# Recognition of a Bacteroides immunity-domain protein by a minibinder

The target is a Bacteroides protein annotated as containing an MXAN-0049 immunity domain; the sequence shown may be only one domain of it.

Target sequence: MKYFVMEESLDKKIVGRDFPQAYRFIKGYNEDASNALFSLYKYKDTFPDYVPNLDGVMLAGYAKLTDFVSNGFSGSLCILSPKAKAILEQYNLCPHQFYSFGLYKKEVKYDYFLLKLVSNYSDFVDYEKTSFREYDITSGYKSDPFSVKSKEEFWERRKKIKAEKGISWGIWGNKLVMNKDFNCELDFFAISILDANTYVSERLKNAIESAGLTGWEFSPATNLIVENCH

Starting binder, 81 residues: MRSRIERFIVEVKNELSPKDSFRSVVRIVESLAAQNSSFRLIYNIKQIGDGQYEVDLRIIFDDDDDDDDVVLEIDSIKGDE

Backbone model:
């Protein structure tokens, strides 16, 4: 399976002048409600047993509607048109849920969807073959590559670096090698804490492009190695 | 939920195209969000000059989540080269 990194489009002719396209709520949306968008924040590795109220996100003033709408909310959340949802549903996604999503441009509501992912694939990484770098976001410093013996060593080292040097420091995947238990038929996933990338299969990328969906960009996943797949 | 607002300037000091320059800033902000699991970020980015980007962050902490975490201290962020 050939993989690509999927990112939000930055083409102003397609997405407009505001980035991200959605990062605010309409007047009257209760951000503090127990079922608001922020209630999803505590469900990192699972899904809530309730349906969140997502009827109140505002498209930024100079942003345009697209099939994939960039958002400033963290947490592996994707804002999708009905057409984009229908295409993605035909492929092998990581654990996920689709929720109805009310996206507003001025006073007009558009019935979109929020895709929430539970993408915990850090257990499918070959840590001994994977290389990592220490990284300081504020200076752009990157260490020479190094390896760890296990997931536990990775976490211990990451915790130590943040404690000693501060929150802007971390450890990022440099060359990610997946182990033999990784599902090579997967079309859409993230390895979350090890990098910030969302990965898509070539066949899903081709389907998205063939359908003329807007709002995403693809590049080869040159730093992801999936050698032991059938 | 507790929240805090931060604003900072990212400078890209290499000779990237305007698109590649902007992409590098987006990746930095997204990496910050992904590396810190004890809080969430809401962000937006404006270009304010050639190679200069203003990043607004709204940092959201869970009431039960790591109340003893170090407060996020971002003085400035430099773009990738």
């Amino acid at each position: 399976m050939k993989y690509f990194v999927m990112e939000e489009s930055l083409d102003k002719k397609i997405v407009g002048r505001d980035f991200p396209q959605a990062y605010r709520f309409i007047k009257g949306y209760n951000e503090d409600a127990s079922n608001a968008l922020f209630s999803l924040y505590k469900y990192k590795d699972t899904f809530p047993d309730y349906v969140p109220n997502l009827d109140g996100v505002m498209l930024a003033g100079y942003a345009k509607l697209t099939d994939f709408v960039s958002n400033g909310f963290s947490g592996s959340l994707c804002i999708l048109s009905p057409k984009a949802k229908a295409i993605l549903e035909q492929y092998n996604l990581c654990p996920h849920q689709f929720y109805s999503f009310g996206l507003y441009k001025k006073e007009v509501k558009y019935d979109y969807f929020l895709l929430k992912l539970v993408s915990n694939y850090s257990d499918f990484v070959d840590y001994e073959k994977t290389s990592f770098r220490e990284y300081d976001i504020t200076s752009g410093y990157k260490s020479d590559p190094f390896s760890v013996k296990s997931k536990e060593e990775f976490w211990e080292r990451r915790k130590k670096i943040k404690a000693e040097k501060g929150i802007s420091w971390g450890i990022w995947g440099n060359k990610l090698v997946m182990n033999k238990d990784f599902n090579c038929e997967l079309d859409f996933f993230a390895i979350s804490i090890l990098d910030a990338n969302t990965y898509v299969s070539e066949r899903l990328k081709n389907a998205i492009e063939s359908a003329g969906l807007t709002g995403w960009e693809f590049s080869p996943a040159t730093n992801l190695i999936v050698e032991n797949c059938h | 939920m507790r929240s805090r607002i931060e604003r900072f300037i990212v400078e890209v000091k290499n000779e990237l195209s305007p698109k590649d320059s902007f992409r590098s800033v987006v990746r930095i902000v997204e990496s910050l969000a992904a590396q810190n699991s004890s809080f969430r970020l809401i962000y937006n980015i404006k270009q304010i000059g050639d190679g200069q980007y203003e990043v607004d962050l709204r940092i959201i902490f869970d009431d039960d989540d790591d109340d003893d975490d170090v407060v996020l201290e971002i003085d400035s962020i430099k773009g990738d080269e």

The site offers nonpolar side chains (L10, F19, F38, F73, I137, W172), acids (E7, E8, E31, E217) and bases (K44, R158, K162). The binder meets it with its first helix, second and third strands, and loops. Each trial modifies the incumbent, the best design so far. Target residues are labelled as such below; all others belong to the binder. Every structure, gain, loss and tie here is a computational estimate, not a measurement.

## Trial 1: N36V, N44L, I74N

Loop residue N36 hydrogen-bonds to target K162 and touches target I167, strand residue N44 rests on target Y23, and loop residue I74 on target T138. The variant is predicted to bind far more weakly and is discarded. No reliable pose emerges, so contacts cannot explain the loss.

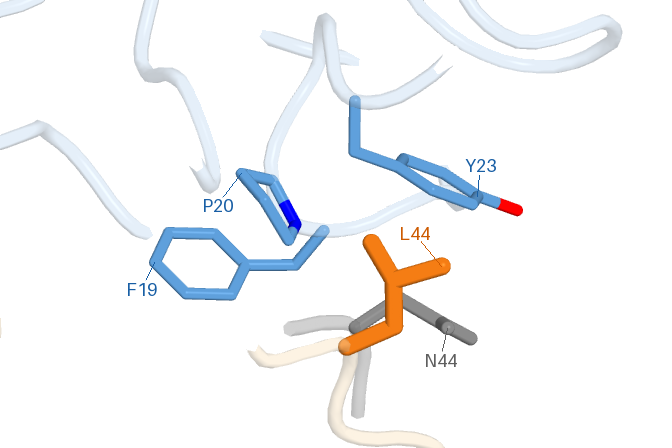
N44L, overlaid on the earlier pose near target F19, P20 and Y23, with the old side chain gray, the new one orange and target residues blue. These views use one predicted model apiece and draw its polar contacts as dashes; the discussion ignores those that don't recur across predictions.

## Trial 2: S37D, I77V, D80P

All three lie in loops: the S37 backbone bonds to target K44, I77 touches target T138, and D80 hydrogen-bonds to target Y135. These substitutions are expected to enhance affinity, and the variant becomes the incumbent. D37 keeps the backbone bond and adds a salt bridge to target R158, while V77 and P80 make no lasting contact. Charge pairing plausibly outweighs the losses, which include N36's bond to target K162.

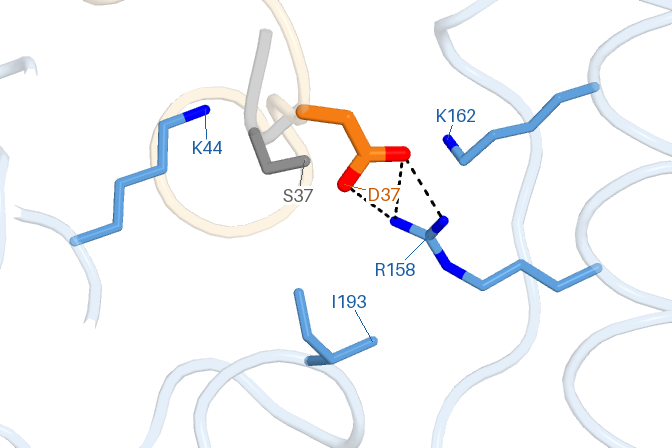
S37D beside target K44, R158 and K162.

## Trial 3: I28V, S31D, I42V

On the helix, I28 grazes target I137 and S31 packs against it; strand residue I42 contacts target Y23, F38 and F73. Predicted to bind more tightly, this variant takes over as incumbent. V28 settles against target I137, D31 also reaches target W172, and V42 retains target F38 and F73. Q35 gains contacts with target G170 and I171, suggesting that the smaller valines let the helix seat better, though no substitution is tested alone.

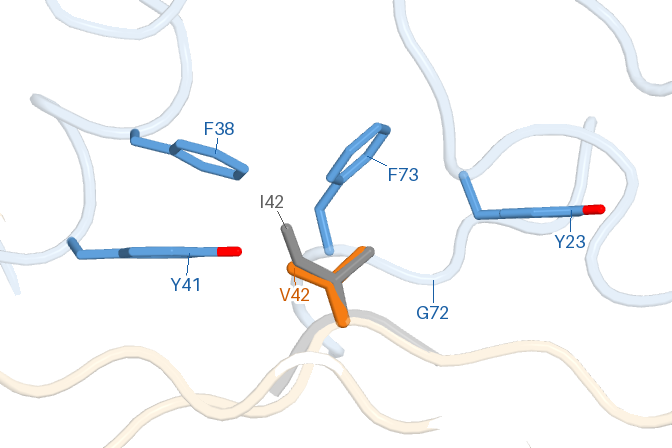
I42V among target Y23, F38 and F73.

## Trial 4: E30Y, A34I, I60L

Helix residue E30 lies near the like-charged target E8, A34 touches target W172, and strand residue I60 contacts target F38 and Y41. The result is expected to be a weaker binder, and the incumbent stays. Y30 hydrogen-bonds to target E8, I34 adds target I193 and A196, and L60 keeps its partners. However, N36 and R40 lose hydrogen bonds, perhaps because the added bulk displaces them.

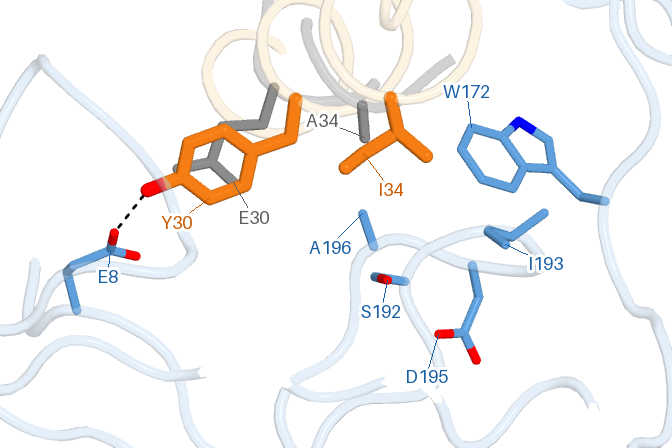
A34I and E30Y near target E8, W172, I193 and A196.

## Trial 5: E30D, D31N, F39L

E30 neighbours target E8, D31 lies against target I137 and W172, and strand residue F39 touches target I167. The set is predicted to be tolerated, without displacing the incumbent. D30 still faces a like charge, N31 preserves the packing, and L39 lets go. Neither the charge at 31 nor the ring at 39 appears essential.

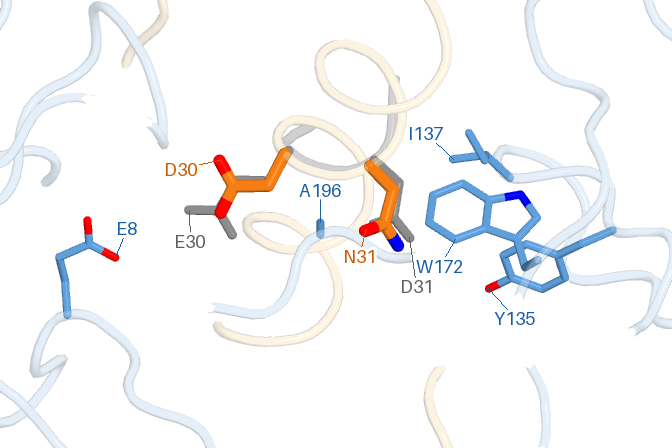
D31N and E30D near target E8, I137 and W172.

## Trial 6: K19R, N36M, V42F

Helix residue K19 pairs with target E217, N36 hydrogen-bonds to target K162 and I167, and V42 contacts target F38 and F73. A large drop in affinity is predicted, and the variant is rejected. No dependable pose is found. As in trial 1, position 36 loses its polar amide, but crowding by F42 is also possible.

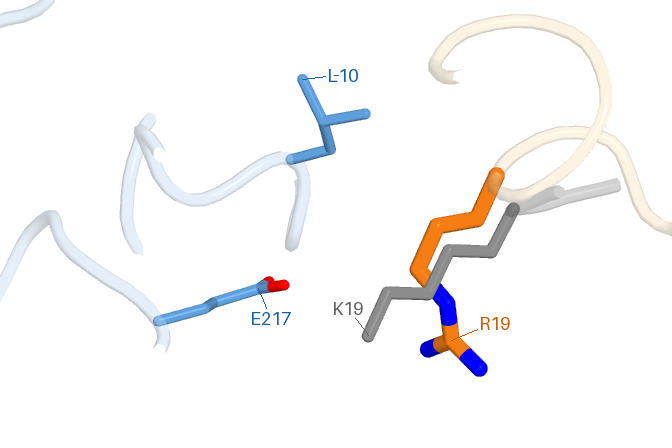
K19R, overlaid on the earlier pose near target L10 and E217.

## Trial 7: F22L, D37N, R58I

Helix residue F22 contacts target L10 and F19, D37 pairs with target R158, and strand residue R58 with target E31. This combination is expected to reduce affinity and is dropped. L22 keeps only target L10, N37 bonds through its backbone to target K44, and I58 disengages. The lost salt bridges are the likely cost, despite a new one between D62 and target K44.

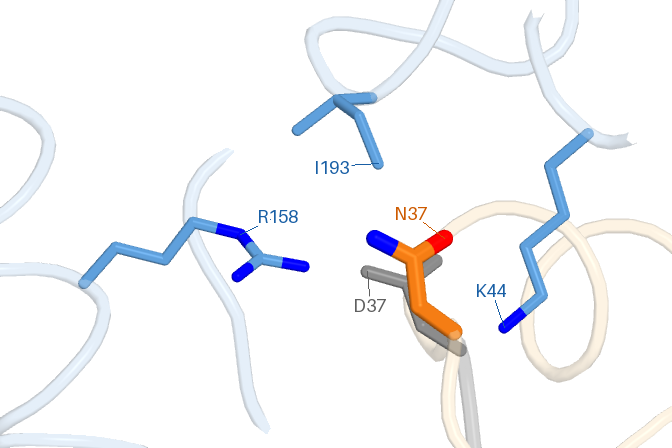
D37N beside target K44 and R158.

## Trial 8: D31M, N44Y, I60Q

D31 touches target I137 and W172, N44 target Y23, and I60 target F38 and Y41. The variant is far inferior by the score, so the incumbent stands. Y44 adds contacts with target D18 and F19, but Q60 loses target Y41, and V28, M31 and Q35 all leave target I137. Poorer nonpolar packing probably outweighs the tyrosine's gains.

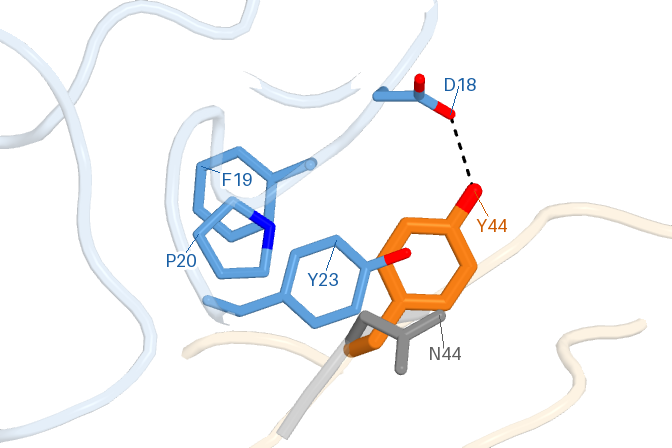
N44Y near target D18, F19 and Y23.

## Trial 9: F22L, D31E, N44S

F22 rests on target L10 and F19, D31 on target I137 and W172, and N44 on target Y23. Predicted affinity is essentially unchanged, as is the incumbent. E31 and S44 keep the old partners, while L22 again gives up target F19. That this is tolerated points to the charge removals as the cause in trial 7.

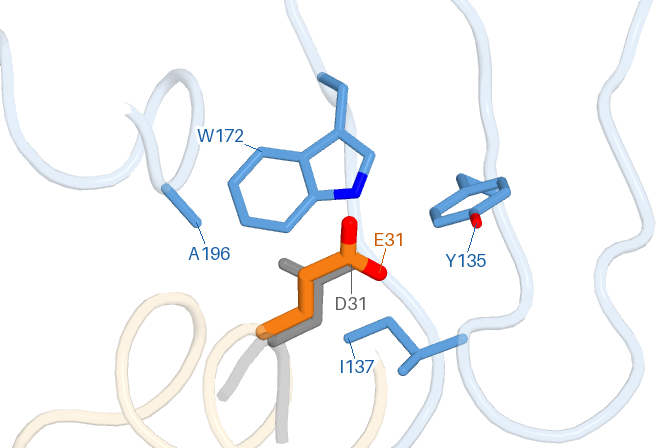
D31E beside target I137 and W172.

## Trial 10: V26K, Q35E, V42S

Helix residue V26 touches target F19, and V42 target F38 and F73. Q35, at the helix's end, packs against target I137, G170 and W172 and hydrogen-bonds to target R158, K162 and I171. The changes are predicted to be severely damaging and are not kept. K26 and E35 form salt bridges with target E8 and R158, respectively, but the pose shifts and S42 loses target F73. New ion pairs seem a poor exchange for close packing.

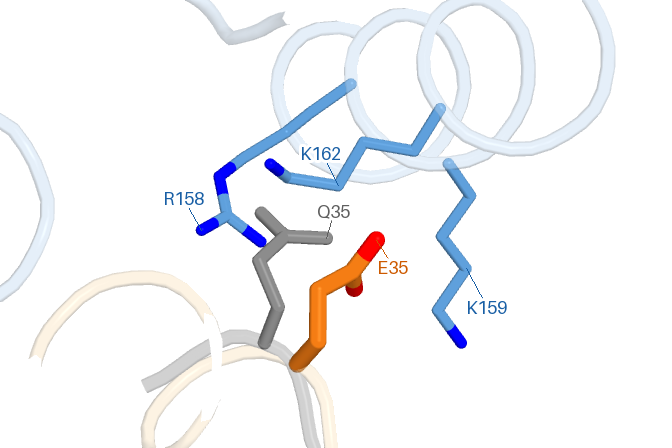
Q35E near target R158 and K162, with the old binder overlaid on the new pose.

## Trial 11: F22L, E30Q, D31A

F22 contacts target L10 and F19, E30 sits near target E8, and D31 touches target I137 and W172. The variant is expected to bind about as tightly as the incumbent, which remains. L22 holds target L10, Q30 hydrogen-bonds to target E8, and A31 retains both partners. A methyl group apparently suffices at 31, and relieving the repulsion at 30 brings no net gain here.

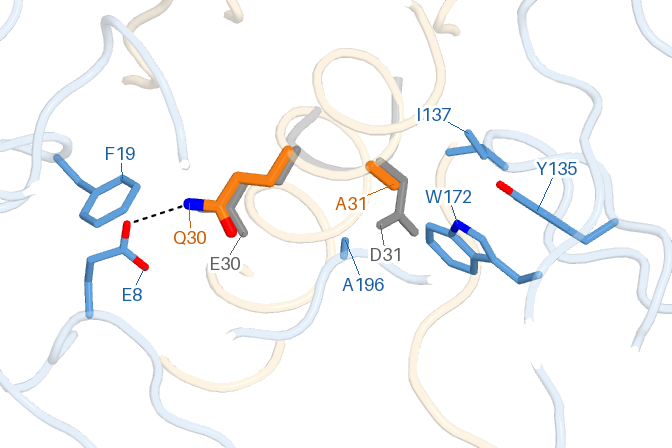
D31A and E30Q near target E8, I137 and W172.

## Trial 12: V26M, D31M, L41Y

V26 contacts target F19, D31 target I137 and W172, and strand residue L41 only brushes target G72 and F73. A much weaker binder is predicted, leaving the incumbent in place. M26 adds target E8, and the new tyrosine's backbone bonds to target Y41. M31 trades target I137 for target Y135, while L32 and Q35 lose packing. The resemblance to trial 8 suggests that methionine at 31 unseats the helix.

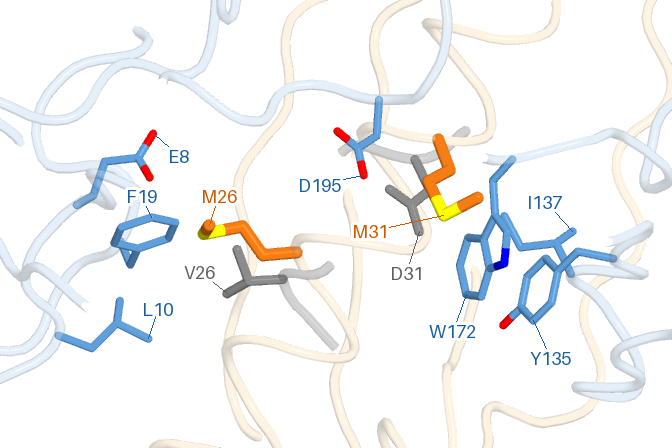
D31M and V26M near target E8, F19, Y135 and W172.

## Trial 13: V28F, E30G, V42I

V28 packs against target I137, E30 adjoins target E8, and V42 meets target F38 and F73. The variant is predicted to bind more weakly and is set aside. I42 keeps both partners, but F28 and G30 hardly touch the target, and D31 loses its packing. A bulky ring or a helix-destabilizing glycine could be responsible.

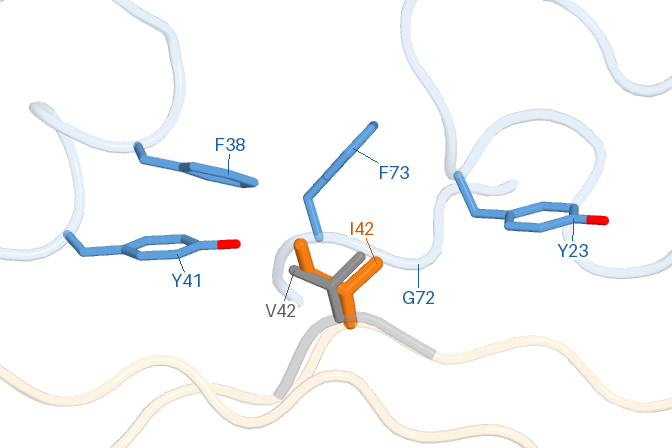
V42I among target Y23, F38 and F73.

## Trial 14: L32H, V71Y, E73H

Helix residue L32 contacts target I137 and S168; loop residues V71 and E73 skim target I167 and T138, respectively. Affinity is expected to fall, and the incumbent holds. H32 keeps only target I137, which D31 and Q35 lose, while the altered loop gains nothing. Polar histidine may fit this patch less well than leucine.

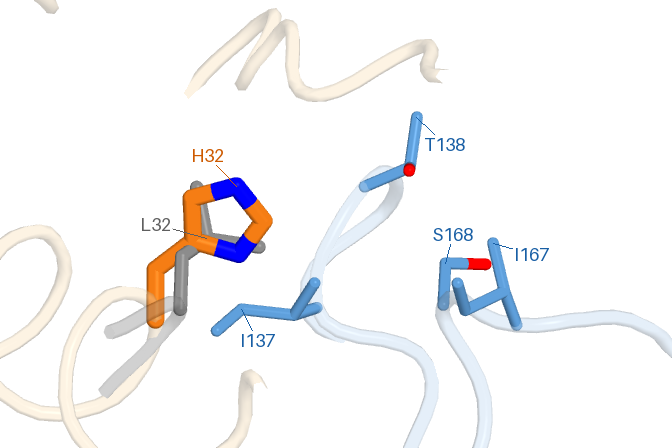
L32H near target I137 and S168.

## Trial 15: D31W, N44L, K78N

D31 lies on target I137 and W172, N44 on target Y23, and loop residue K78 grazes target S139. This variant is inferior by the score and is not adopted. W31 adds target G170, L44 keeps target Y23, and N78 touches target G140. L32 and Q35 lose contacts, so the indole probably gains ground at its neighbours' expense.

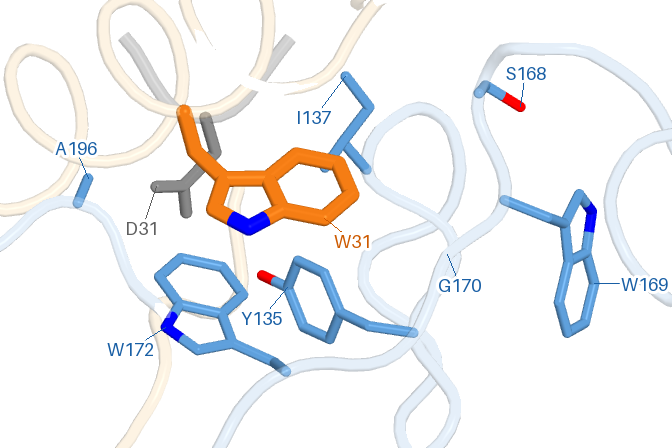
D31W near target I137, G170 and W172.

## What the target wants

The best design comes from trial 3 and carries I28V, S31D, S37D, I42V, I77V and D80P. It is predicted to bind far more tightly than the start, with a confidently modelled interface.

Final sequence: MRSRIERFIVEVKNELSPKDSFRSVVRVVEDLAAQNDSFRLVYNIKQIGDGQYEVDLRIIFDDDDDDDDVVLEIDSVKGPE

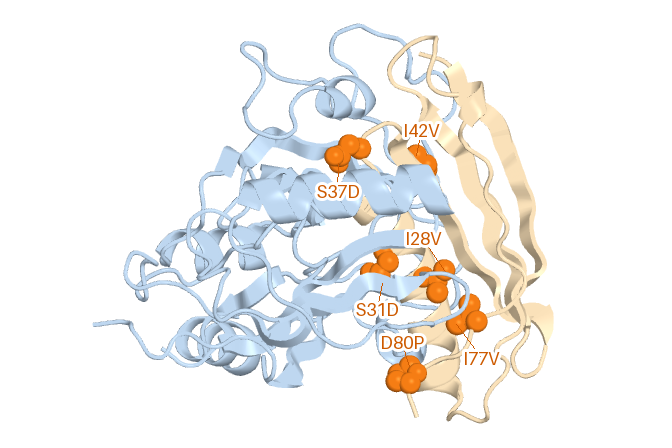
The final complex, with the target pale blue, the binder pale orange and side chains that differ from the start as orange spheres.

Because substitutions came in groups, preferences at single positions are inferences. The predictions favor a closely seated helix around target I137 and W172: aliphatic V28 and L32, small A34, glutamine at 35, and a small or polar residue at 31. They also favor nonpolar residues at 22 and 26 facing target L10 and F19, and V42 and I60 against target F38.

Around this packing, the preferred design keeps polar N36 and matches charges: D37 with target R158, R58 with target E31, K19 and R23 with target E217, and R27 with target E7. The backbones of Y43 and I45 bond to target G72 and F19.

The predictions argue against bulk at 28, 31 and 34, nonpolar residues at 36, polar ones at 42 and 60, and removing the charges at 37 and 58. Above all, they disfavor winning a new contact at the cost of the helix's existing fit.